# Interface substitutions in a minibinder against a Flavobacteriaceae DUF4251 domain-containing protein

Target, a DUF4251 domain-containing protein: MKKIILLVAIFSISATTYSCAQSKSTQKEKFQSTYNNSKALVENHTYQFVGDLVYNNKRREKLGDNAIININKSSVSGEMVGLTNDRKSFIIDGKIEGYKNEFNDEKQHISIEFSVGERKVFIDIKPNGNAFLTVSSGPGNSISWTGRIE

Starting minibinder, 87 residues: SNEEEKALAFEEAAEALEEFEKKVIKVMLKALNDEISDEEFRRRIYRLIRYYRKKIFSKKSPLAIEIFKKIVRIIYFTIYLIELDNN

Folding the sequences together gives this model.
Amino acid sequence: MKKIILLVAIFSISATTYSCAQSKSTQKEKFQSTYNNSKALVENHTYQFVGDLVYNNKRREKLGDNAIININKSSVSGEMVGLTNDRKSFIIDGKIEGYKNEFNDEKQHISIEFSVGERKVFIDIKPNGNAFLTVSSGPGNSISWTGRIE
Amino acid sequence: SNEEEKALAFEEAAEALEEFEKKVIKVMLKALNDEISDEEFRRRIYRLIRYYRKKIFSKKSPLAIEIFKKIVRIIYFTIYLIELDNN
């Protein structure tokens, strides 16, 4: 009796997780085209980040005008709207230094980091093309944006 | 979109679900082969449930949580039937 009970349980659990594996495979297939496009843009070193929301650990604000940063080979140019008292934009222009990227094909994630002047830039791209960009200007002075890579 | 966010959360939780399933089945196979007592089976199973509930629920995937709960219900019913069989 116990052996039959355990065999039925093993079968029932296996059947439940088989449905999970099908759902996971279907969802990975859903994002594959978008991930391939994001990866191609990053590999070509010619793309832009278009941000629509700015935040830090305390506040978040929707942008009226999008924040745009263009990456073109070895240079970066753009205007970002920060969380400053008057929400003034600031310019990120210059030569890219220390560029690193990582592609996780299994999880369909992309991470990028580089420096421009005294600023460090981090970009994280999710499988659906949503992107997060962080600019660090020194200890405890980071601002982040959500947006997309184009 | 909200659907894309749910899919991403599920992908993160799916690894933990697969780990949980494999470890539960391993313990069930040990019990099937009389390698562990019913008391040790329950002890190991409850430990797995506690650990993976925390790990899976932290990913905030409704689909993964639903699947985890289905597996846990199968486990609890299995333990109940084994206890009835011992009486």

The site followed a long target helix, hydrophobic from Ile5 to Ile13 and more polar from Thr16 to Lys28, and continued onto Phe31 and the loops around Lys107 and Pro127. Binder helix 1 ran along this site, while helices 2 and 3 helped enclose its N-terminal portion. All structures and binding outcomes were computational predictions, and none was measured. Each trial introduced substitutions into the current lead, initially the starting minibinder.

## Trial 1: Ala7→Leu/Phe10→Leu

In binder helix 1, Ala7 touched target Gln27 and Phe31, and Phe10 lay against target Cys20, Ser23 and Lys24. With both changed to leucine, the binder was predicted to grip about as well. Leu7 additionally reached target Lys30, but Leu10 only grazed the target helix, so a gain may have offset a loss. Neither was kept.

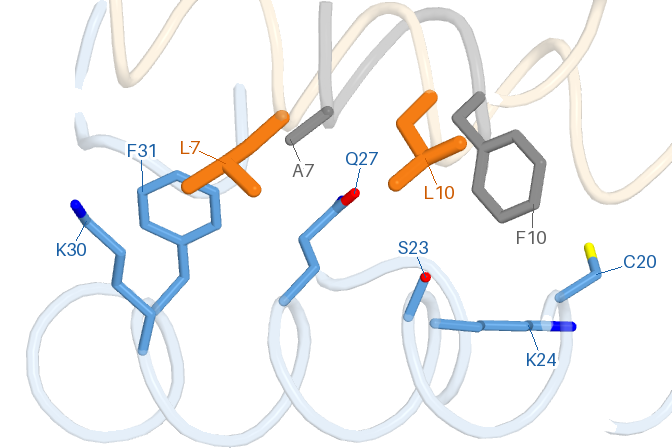
Ala7→Leu/Phe10→Leu near target Cys20, Lys24, Gln27 and Phe31, with old side chains gray, new ones orange and target residues blue. Dashes in these pictures mark polar contacts in a single prediction; the text goes by what most predictions agree on, which may be fewer bonds.

## Trial 2: Ile67→Thr

Ile67, in binder helix 3, contacted target Cys20. Substitution with threonine left predicted binding unchanged and was not retained. Thr67 met the same cysteine, suggesting that a smaller β-branched residue sufficed.

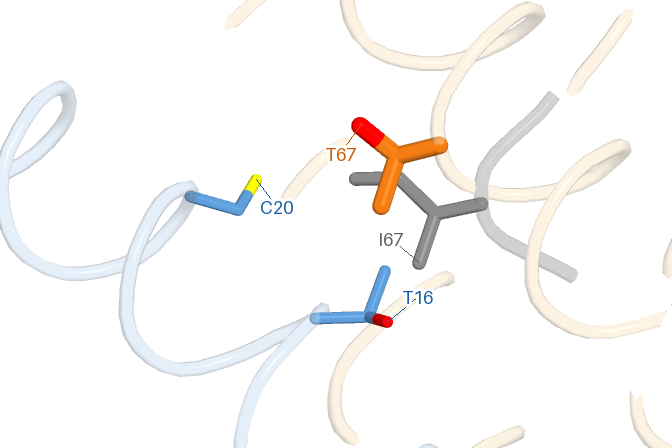
Ile67→Thr beside target Thr16 and Cys20.

## Trial 3: Glu21→Leu/Met28→Val

In binder helix 1, Glu21 touched target Thr17, and Met28 spanned target Leu6, Ala9, Ile10 and Ile13. Our calculations indicated that Glu21→Leu/Met28→Val was neutral toward complex formation, and the current lead stood. Leu21 still met Thr17, while Val28 reached only Leu6 and Ile10. The hydrophobic patch apparently tolerated thinner packing.

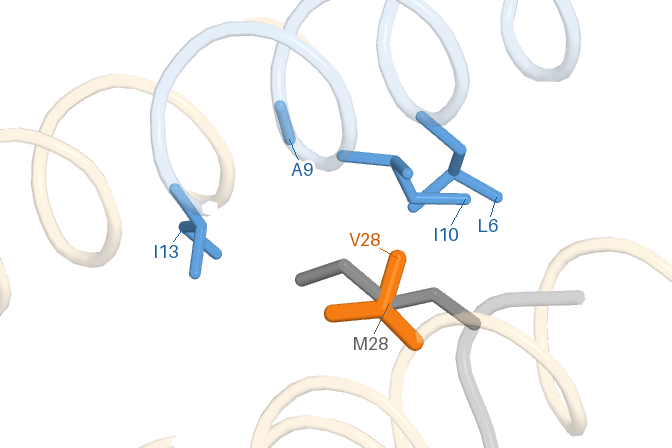
Met28→Val among target Leu6, Ala9, Ile10 and Ile13.

## Trial 4: Glu15→Ile/Ala31→Ser

Binder Glu15 had no stable target partner, and Ala31, farther along helix 1, touched target Leu6. When they became isoleucine and serine, computed affinity held steady, and the pair was set aside. Ile15 likewise found no partner, and Ser31 only brushed target Lys2 and Leu6, so both positions seemed peripheral in this design.

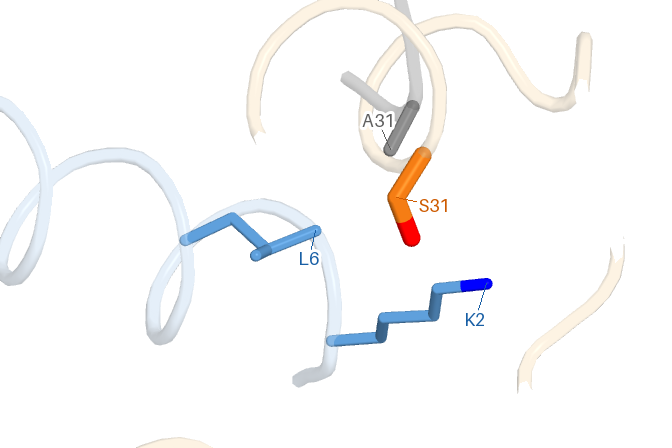
Ala31→Ser near target Lys2 and Leu6.

## Trial 5: Glu21→Ser

Binder Glu21 rested against target Thr17 without a hydrogen bond. Compared with the current lead, the serine variant was predicted to bind better and took its place. Ser21 kept the contact and hydrogen-bonded to Thr17, while binder Ile82 gained contact with target Lys2. The short side chain probably placed its hydroxyl well for pairing with the threonine.

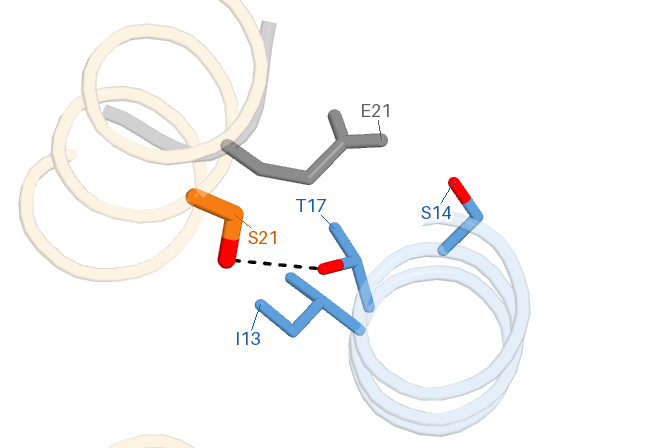
Glu21→Ser with target Ile13, Ser14 and Thr17.

## Trial 6: Asp34→Asn/Leu81→Arg

Asp34, in a binder loop, formed a salt bridge with target Lys3, and Leu81 in helix 3 touched target Ile5. With Asp34→Asn/Leu81→Arg, the modelled grip was about the same, and neither was adopted. Asn34 lost the bridge, which may have been too exposed to contribute much. Arg81 still lay against Ile5, presumably through its aliphatic stem.

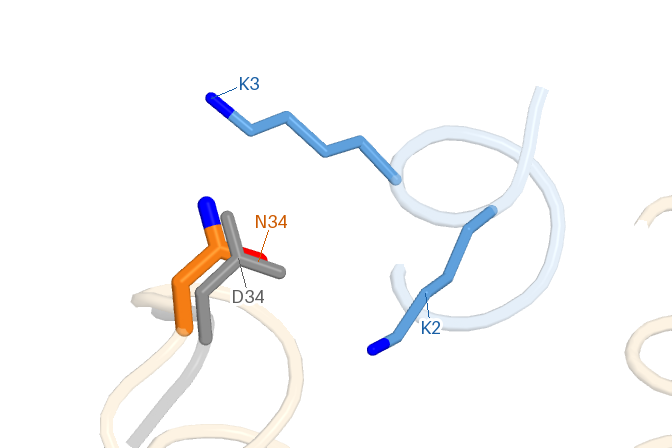
Asp34→Asn beside target Lys2 and Lys3.

## Trial 7: Ser21→Thr/Leu81→Trp

Binder Ser21 hydrogen-bonded to target Thr17, and Leu81 contacted target Ile5. Introducing threonine and tryptophan weakened predicted binding, so the current lead remained. Both new residues touched the same partners, but Thr21 lacked the hydrogen bond. That loss plausibly outweighed new contacts elsewhere with target Lys3 and Ile5, although a cost from the bulky tryptophan could not be excluded.

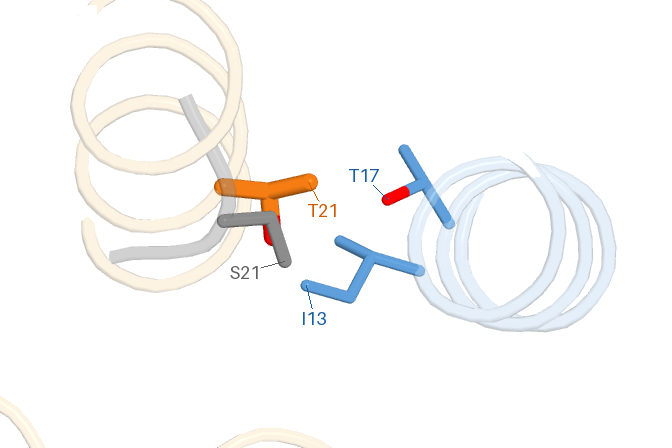
Ser21→Thr next to target Ile13 and Thr17.

## Trial 8: Ala7→Leu

Binder Ala7 sat against target Gln27 and Phe31. Calculations indicated that leucine alone neither favored nor disfavored the complex, and it was not kept. Leu7 again extended to target Lys30, but contact with that flexible side chain apparently added little.

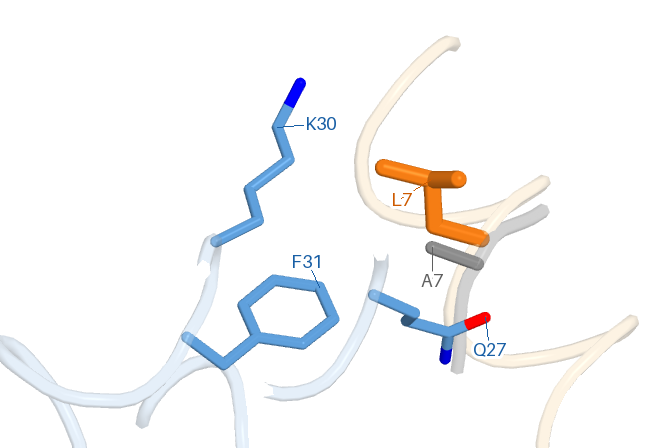
Ala7→Leu with target Gln27, Lys30 and Phe31.

## Trial 9: Ala7→Thr/Phe10→Asp

Binder Ala7 met target Gln27 and Phe31, while Phe10 covered target Cys20, Ser23 and Lys24. On their replacement by threonine and aspartate, predicted affinity fell, and the variant was dropped. It could not be placed reliably on the target, leaving its contacts unknown. Exchanging an aromatic surface for a charge may have been costly, but the substitutions were not separated.

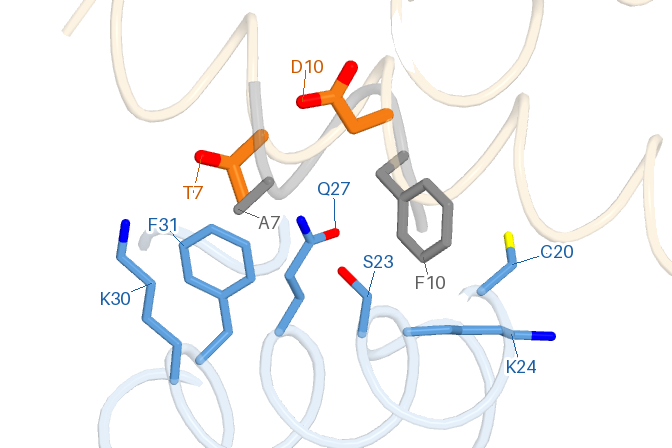
Ala7→Thr/Phe10→Asp with target Cys20, Ser23, Lys24, Gln27 and Phe31.

## Trial 10: Glu11→Tyr/Ala64→Val

Glu11, in binder helix 1, only skimmed target Lys107, and Ala64 in helix 3 made no persistent contact. Against the current lead, Glu11→Tyr/Ala64→Val gave better computed binding, and both were carried forward.

Tyr11 nestled among target Lys24, Gln27, Lys28, Phe31 and Pro127, hydrogen-bonding to Gln108 and the Glu106 backbone. Binder Glu15 also came against target Lys24 and Lys107, whereas Val64 scarcely reached target Cys20. A ring with a polar tip appeared well suited to bridging the target's helix and loops, though tyrosine was not tested alone.

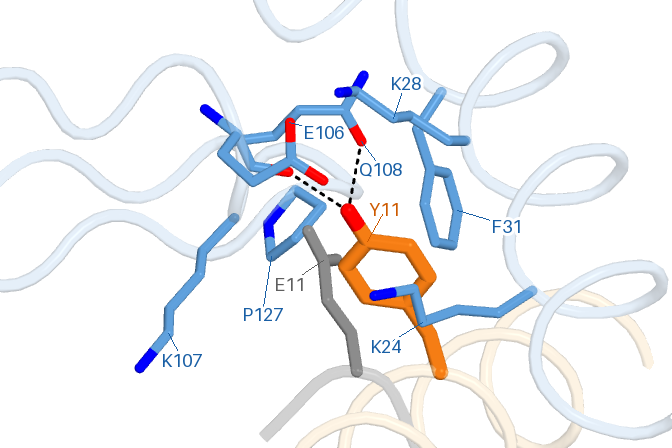
Glu11→Tyr among target Lys24, Lys28, Phe31, Glu106, Gln108 and Pro127.

## Trial 11: Ala31→Arg

Binder Ala31 made only glancing contact with target Lys2 and Leu6. With arginine there, the expected grip was similar, and alanine stayed. Arg31 leaned on Leu6 but brought its positive charge near Lys2, while binder Asn86 gained a hydrogen bond to that lysine. These effects may have cancelled.

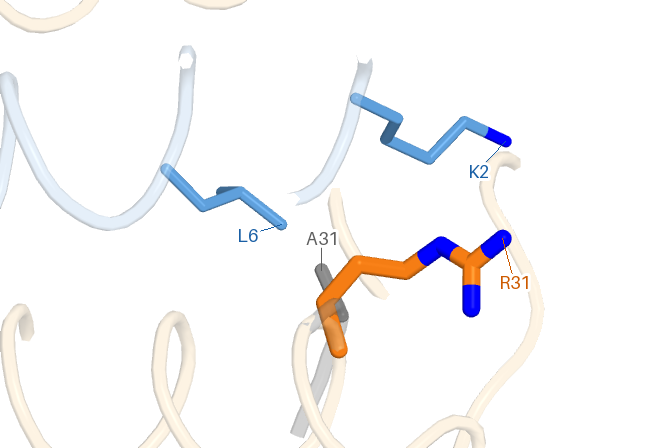
Ala31→Arg near target Lys2 and Leu6.

## Trial 12: Glu4→His/Thr78→Leu

Glu4, early in binder helix 1, grazed target Asn128, and Thr78 in helix 3 touched target Ala9. Glu4→His/Thr78→Leu weakened modelled binding and was rejected. His4 remained marginal, while Leu78 spread onto target Ile5 and Leu6. However, binder Ile82 lost Leu6, and binder Asp85 lost its hydrogen bond to the target Lys2 backbone. The larger leucine may have displaced its neighbors, although histidine could also have contributed.

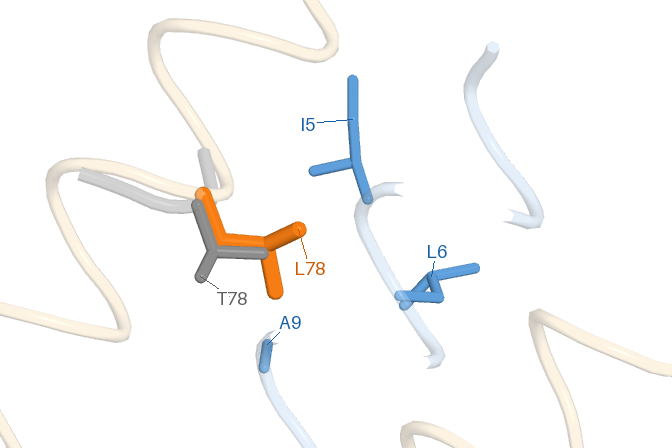
Thr78→Leu against target Ile5, Leu6 and Ala9.

## Trial 13: Glu4→Asp/Ile67→Thr

Binder Glu4 hardly reached target Asn128, and Ile67 rested on target Cys20. Our calculations indicated that Glu4→Asp/Ile67→Thr favored complex formation, making this variant the current lead. Asp4 settled against Asn128 with a hydrogen bond, and Thr67 shifted to target Thr16. The neutral result for Ile67→Thr alone pointed toward the shorter carboxylate as the cause, though that comparison used an earlier background.

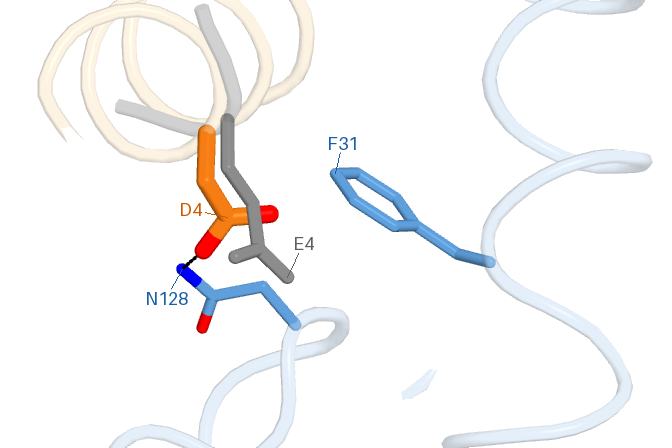
Glu4→Asp beside target Phe31 and Asn128.

## Trial 14: Glu15→Ile

Binder Glu15 now contacted target Lys24 and Lys107, forming a salt bridge with the former. When it became isoleucine, predicted affinity rose, and the substitution was retained. Ile15 touched both lysines without the bridge, probably favoring their hydrocarbon stems. It had found no partner in trial 4, so its benefit seemingly depended on the packing that arose with Tyr11 and Val64.

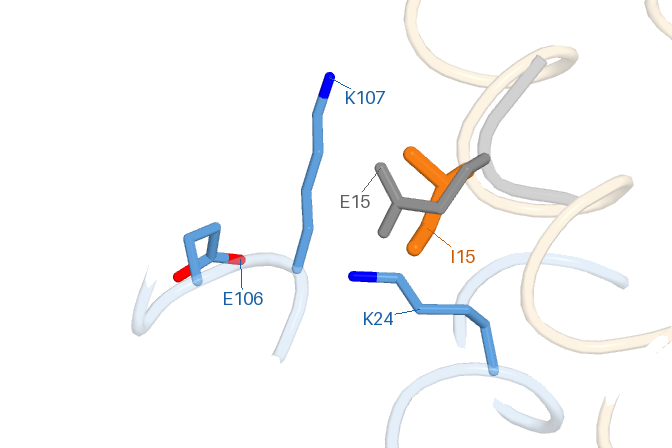
Glu15→Ile with target Lys24, Glu106 and Lys107.

## Trial 15: Tyr11→Arg/Ser21→Ala

Binder Tyr11 filled the space between the target's helix and loops, and Ser21 hydrogen-bonded to target Thr17. Relative to the current lead, Tyr11→Arg/Ser21→Ala was predicted to bind far worse and was discarded. Arg11 preserved the hydrogen bonds to target Glu106 and Gln108 but lost packing against Lys24, Phe31, Lys107 and Pro127. Ala21 could not bond to Thr17, and binder Asp4 left target Asn128. Losing the ring, the serine hydroxyl or both could have explained the decline.

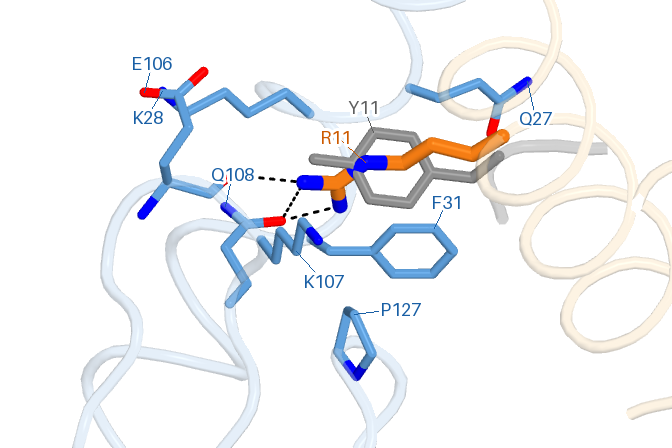
Tyr11→Arg among target Gln27, Lys28, Phe31, Glu106 and Gln108.

## Trial 16: Leu8→Phe/Ile74→Leu

Leu8, in binder helix 1, contacted target Phe31, Lys126, Pro127 and Asn128, and Ile74 in helix 3 met target Ala9, Ser12 and Ile13. Leu8→Phe/Ile74→Leu greatly weakened computed binding and was not kept. Phe8 had the same partners, but binder Tyr11 lost target Phe31, Pro127 and its hydrogen bond to Gln108. Leu74 retained only Ser12. Crowding by the new ring and a poorer fit in helix 3 were both plausible causes.

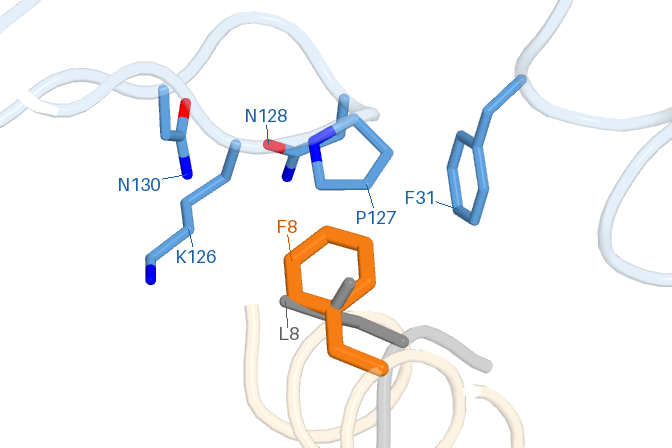
Leu8→Phe near target Phe31, Lys126, Pro127 and Asn128.

## Trial 17: Glu18→Arg

Glu18, in binder helix 1, touched target Ala21 and formed a salt bridge with target Lys24. With arginine instead, the binder was predicted to grip far worse, so glutamate stayed. Arg18 lost both interactions and placed a positive charge near Lys24, most likely turning attraction into repulsion.

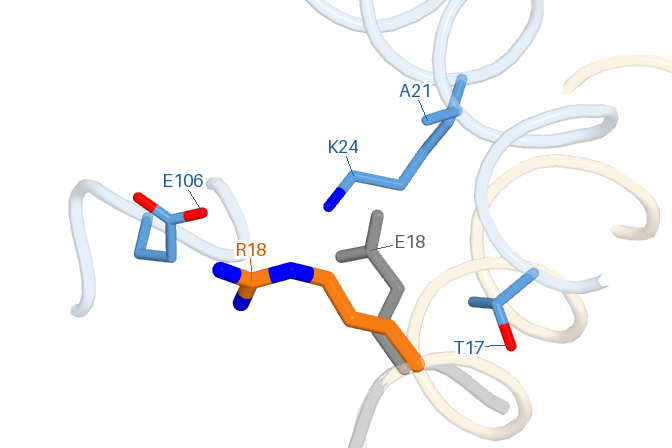
Glu18→Arg with target Thr17, Ala21, Lys24 and Glu106.

## Trial 18: Leu29→Phe/Leu81→Arg

Leu29, in binder helix 1, lay against target Ile10, and Leu81 against target Ile5. Leu29→Phe/Leu81→Arg left expected binding essentially unchanged, and the current lead stood. Each new residue kept its predecessor's partner, and binder Ile82 also reached Ile5. These positions apparently had room for larger side chains.

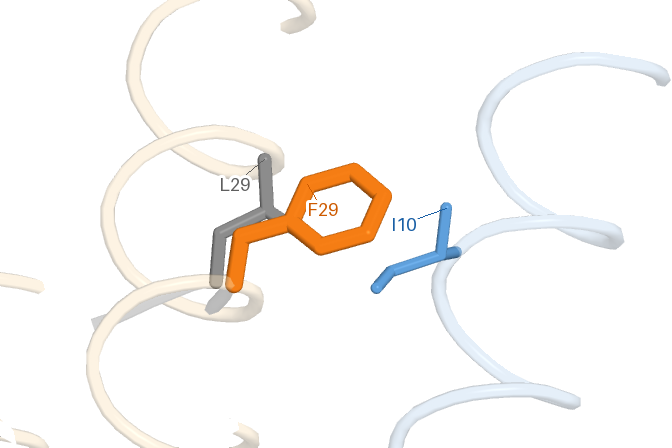
Leu29→Phe beside target Ile10.

## Trial 19: Met28→Tyr

Binder Met28 covered target Leu6, Ala9, Ile10 and Ile13. Calculations indicated that tyrosine was neutral toward complex formation, and it was not adopted. Tyr28 lost Ile13 and binder Ile25 lost Ile10, but other binder residues gained contacts with target Ile5 and Leu6. The patch seemed to repack without net benefit.

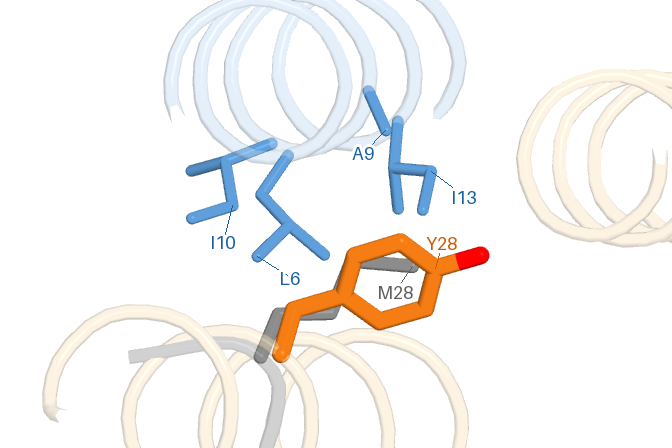
Met28→Tyr among target Leu6, Ala9, Ile10 and Ile13.

## Glu4→Asp/Glu11→Tyr/Glu15→Ile/Glu21→Ser/Ala64→Val/Ile67→Thr

The best design overall was that of trial 14, combining the substitutions kept from trials 5, 10, 13 and 14. It was predicted to bind far better than the starting minibinder, and its interface was modelled with confidence.

Final sequence: SNEDEKALAFYEAAIALEEFSKKVIKVMLKALNDEISDEEFRRRIYRLIRYYRKKIFSKKSPLVIETFKKIVRIIYFTIYLIELDNN

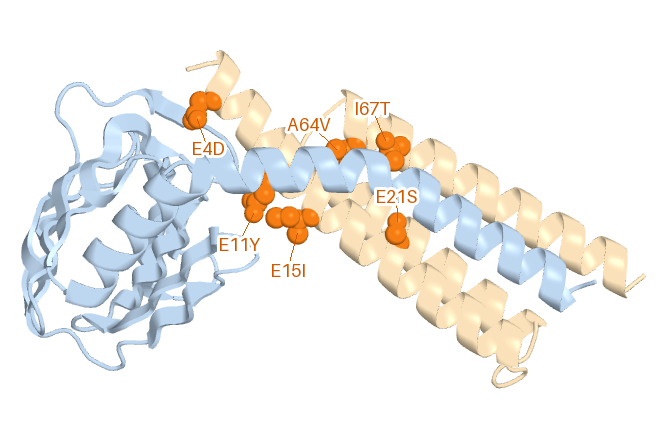
The final complex, with the target pale blue, the binder pale orange and side chains differing from the start as orange spheres.

The predictions favored a binder that covered the target helix and also engaged the adjoining loops. At that junction, they favored tyrosine at binder position 11, offering both a ring and hydrogen bonds, flanked by Leu8 and by Ile15 against the target's lysine stems. Short polar residues suited the neutral polar partners, with binder Ser21 facing target Thr17 and Asp4 facing target Asn128. An acidic residue was favored at position 18, opposite target Lys24.

Along the target's hydrophobic stretch, binder Ile25, Met28, Leu32, Ile71, Ile74 and Ile82 supplied nonpolar packing. Binder positions 28, 29 and 31 accepted other side chains without predicted gain, as did position 7 with leucine and position 81 with arginine.

The predictions most clearly disfavored a positive charge at binder position 18. Paired substitutions also argued, less directly, against replacing Tyr11 or Ser21, placing aspartate at position 10, reshaping Ile74, or adding bulk at positions 8 and 78, where larger residues coincided with lost hydrogen bonds nearby.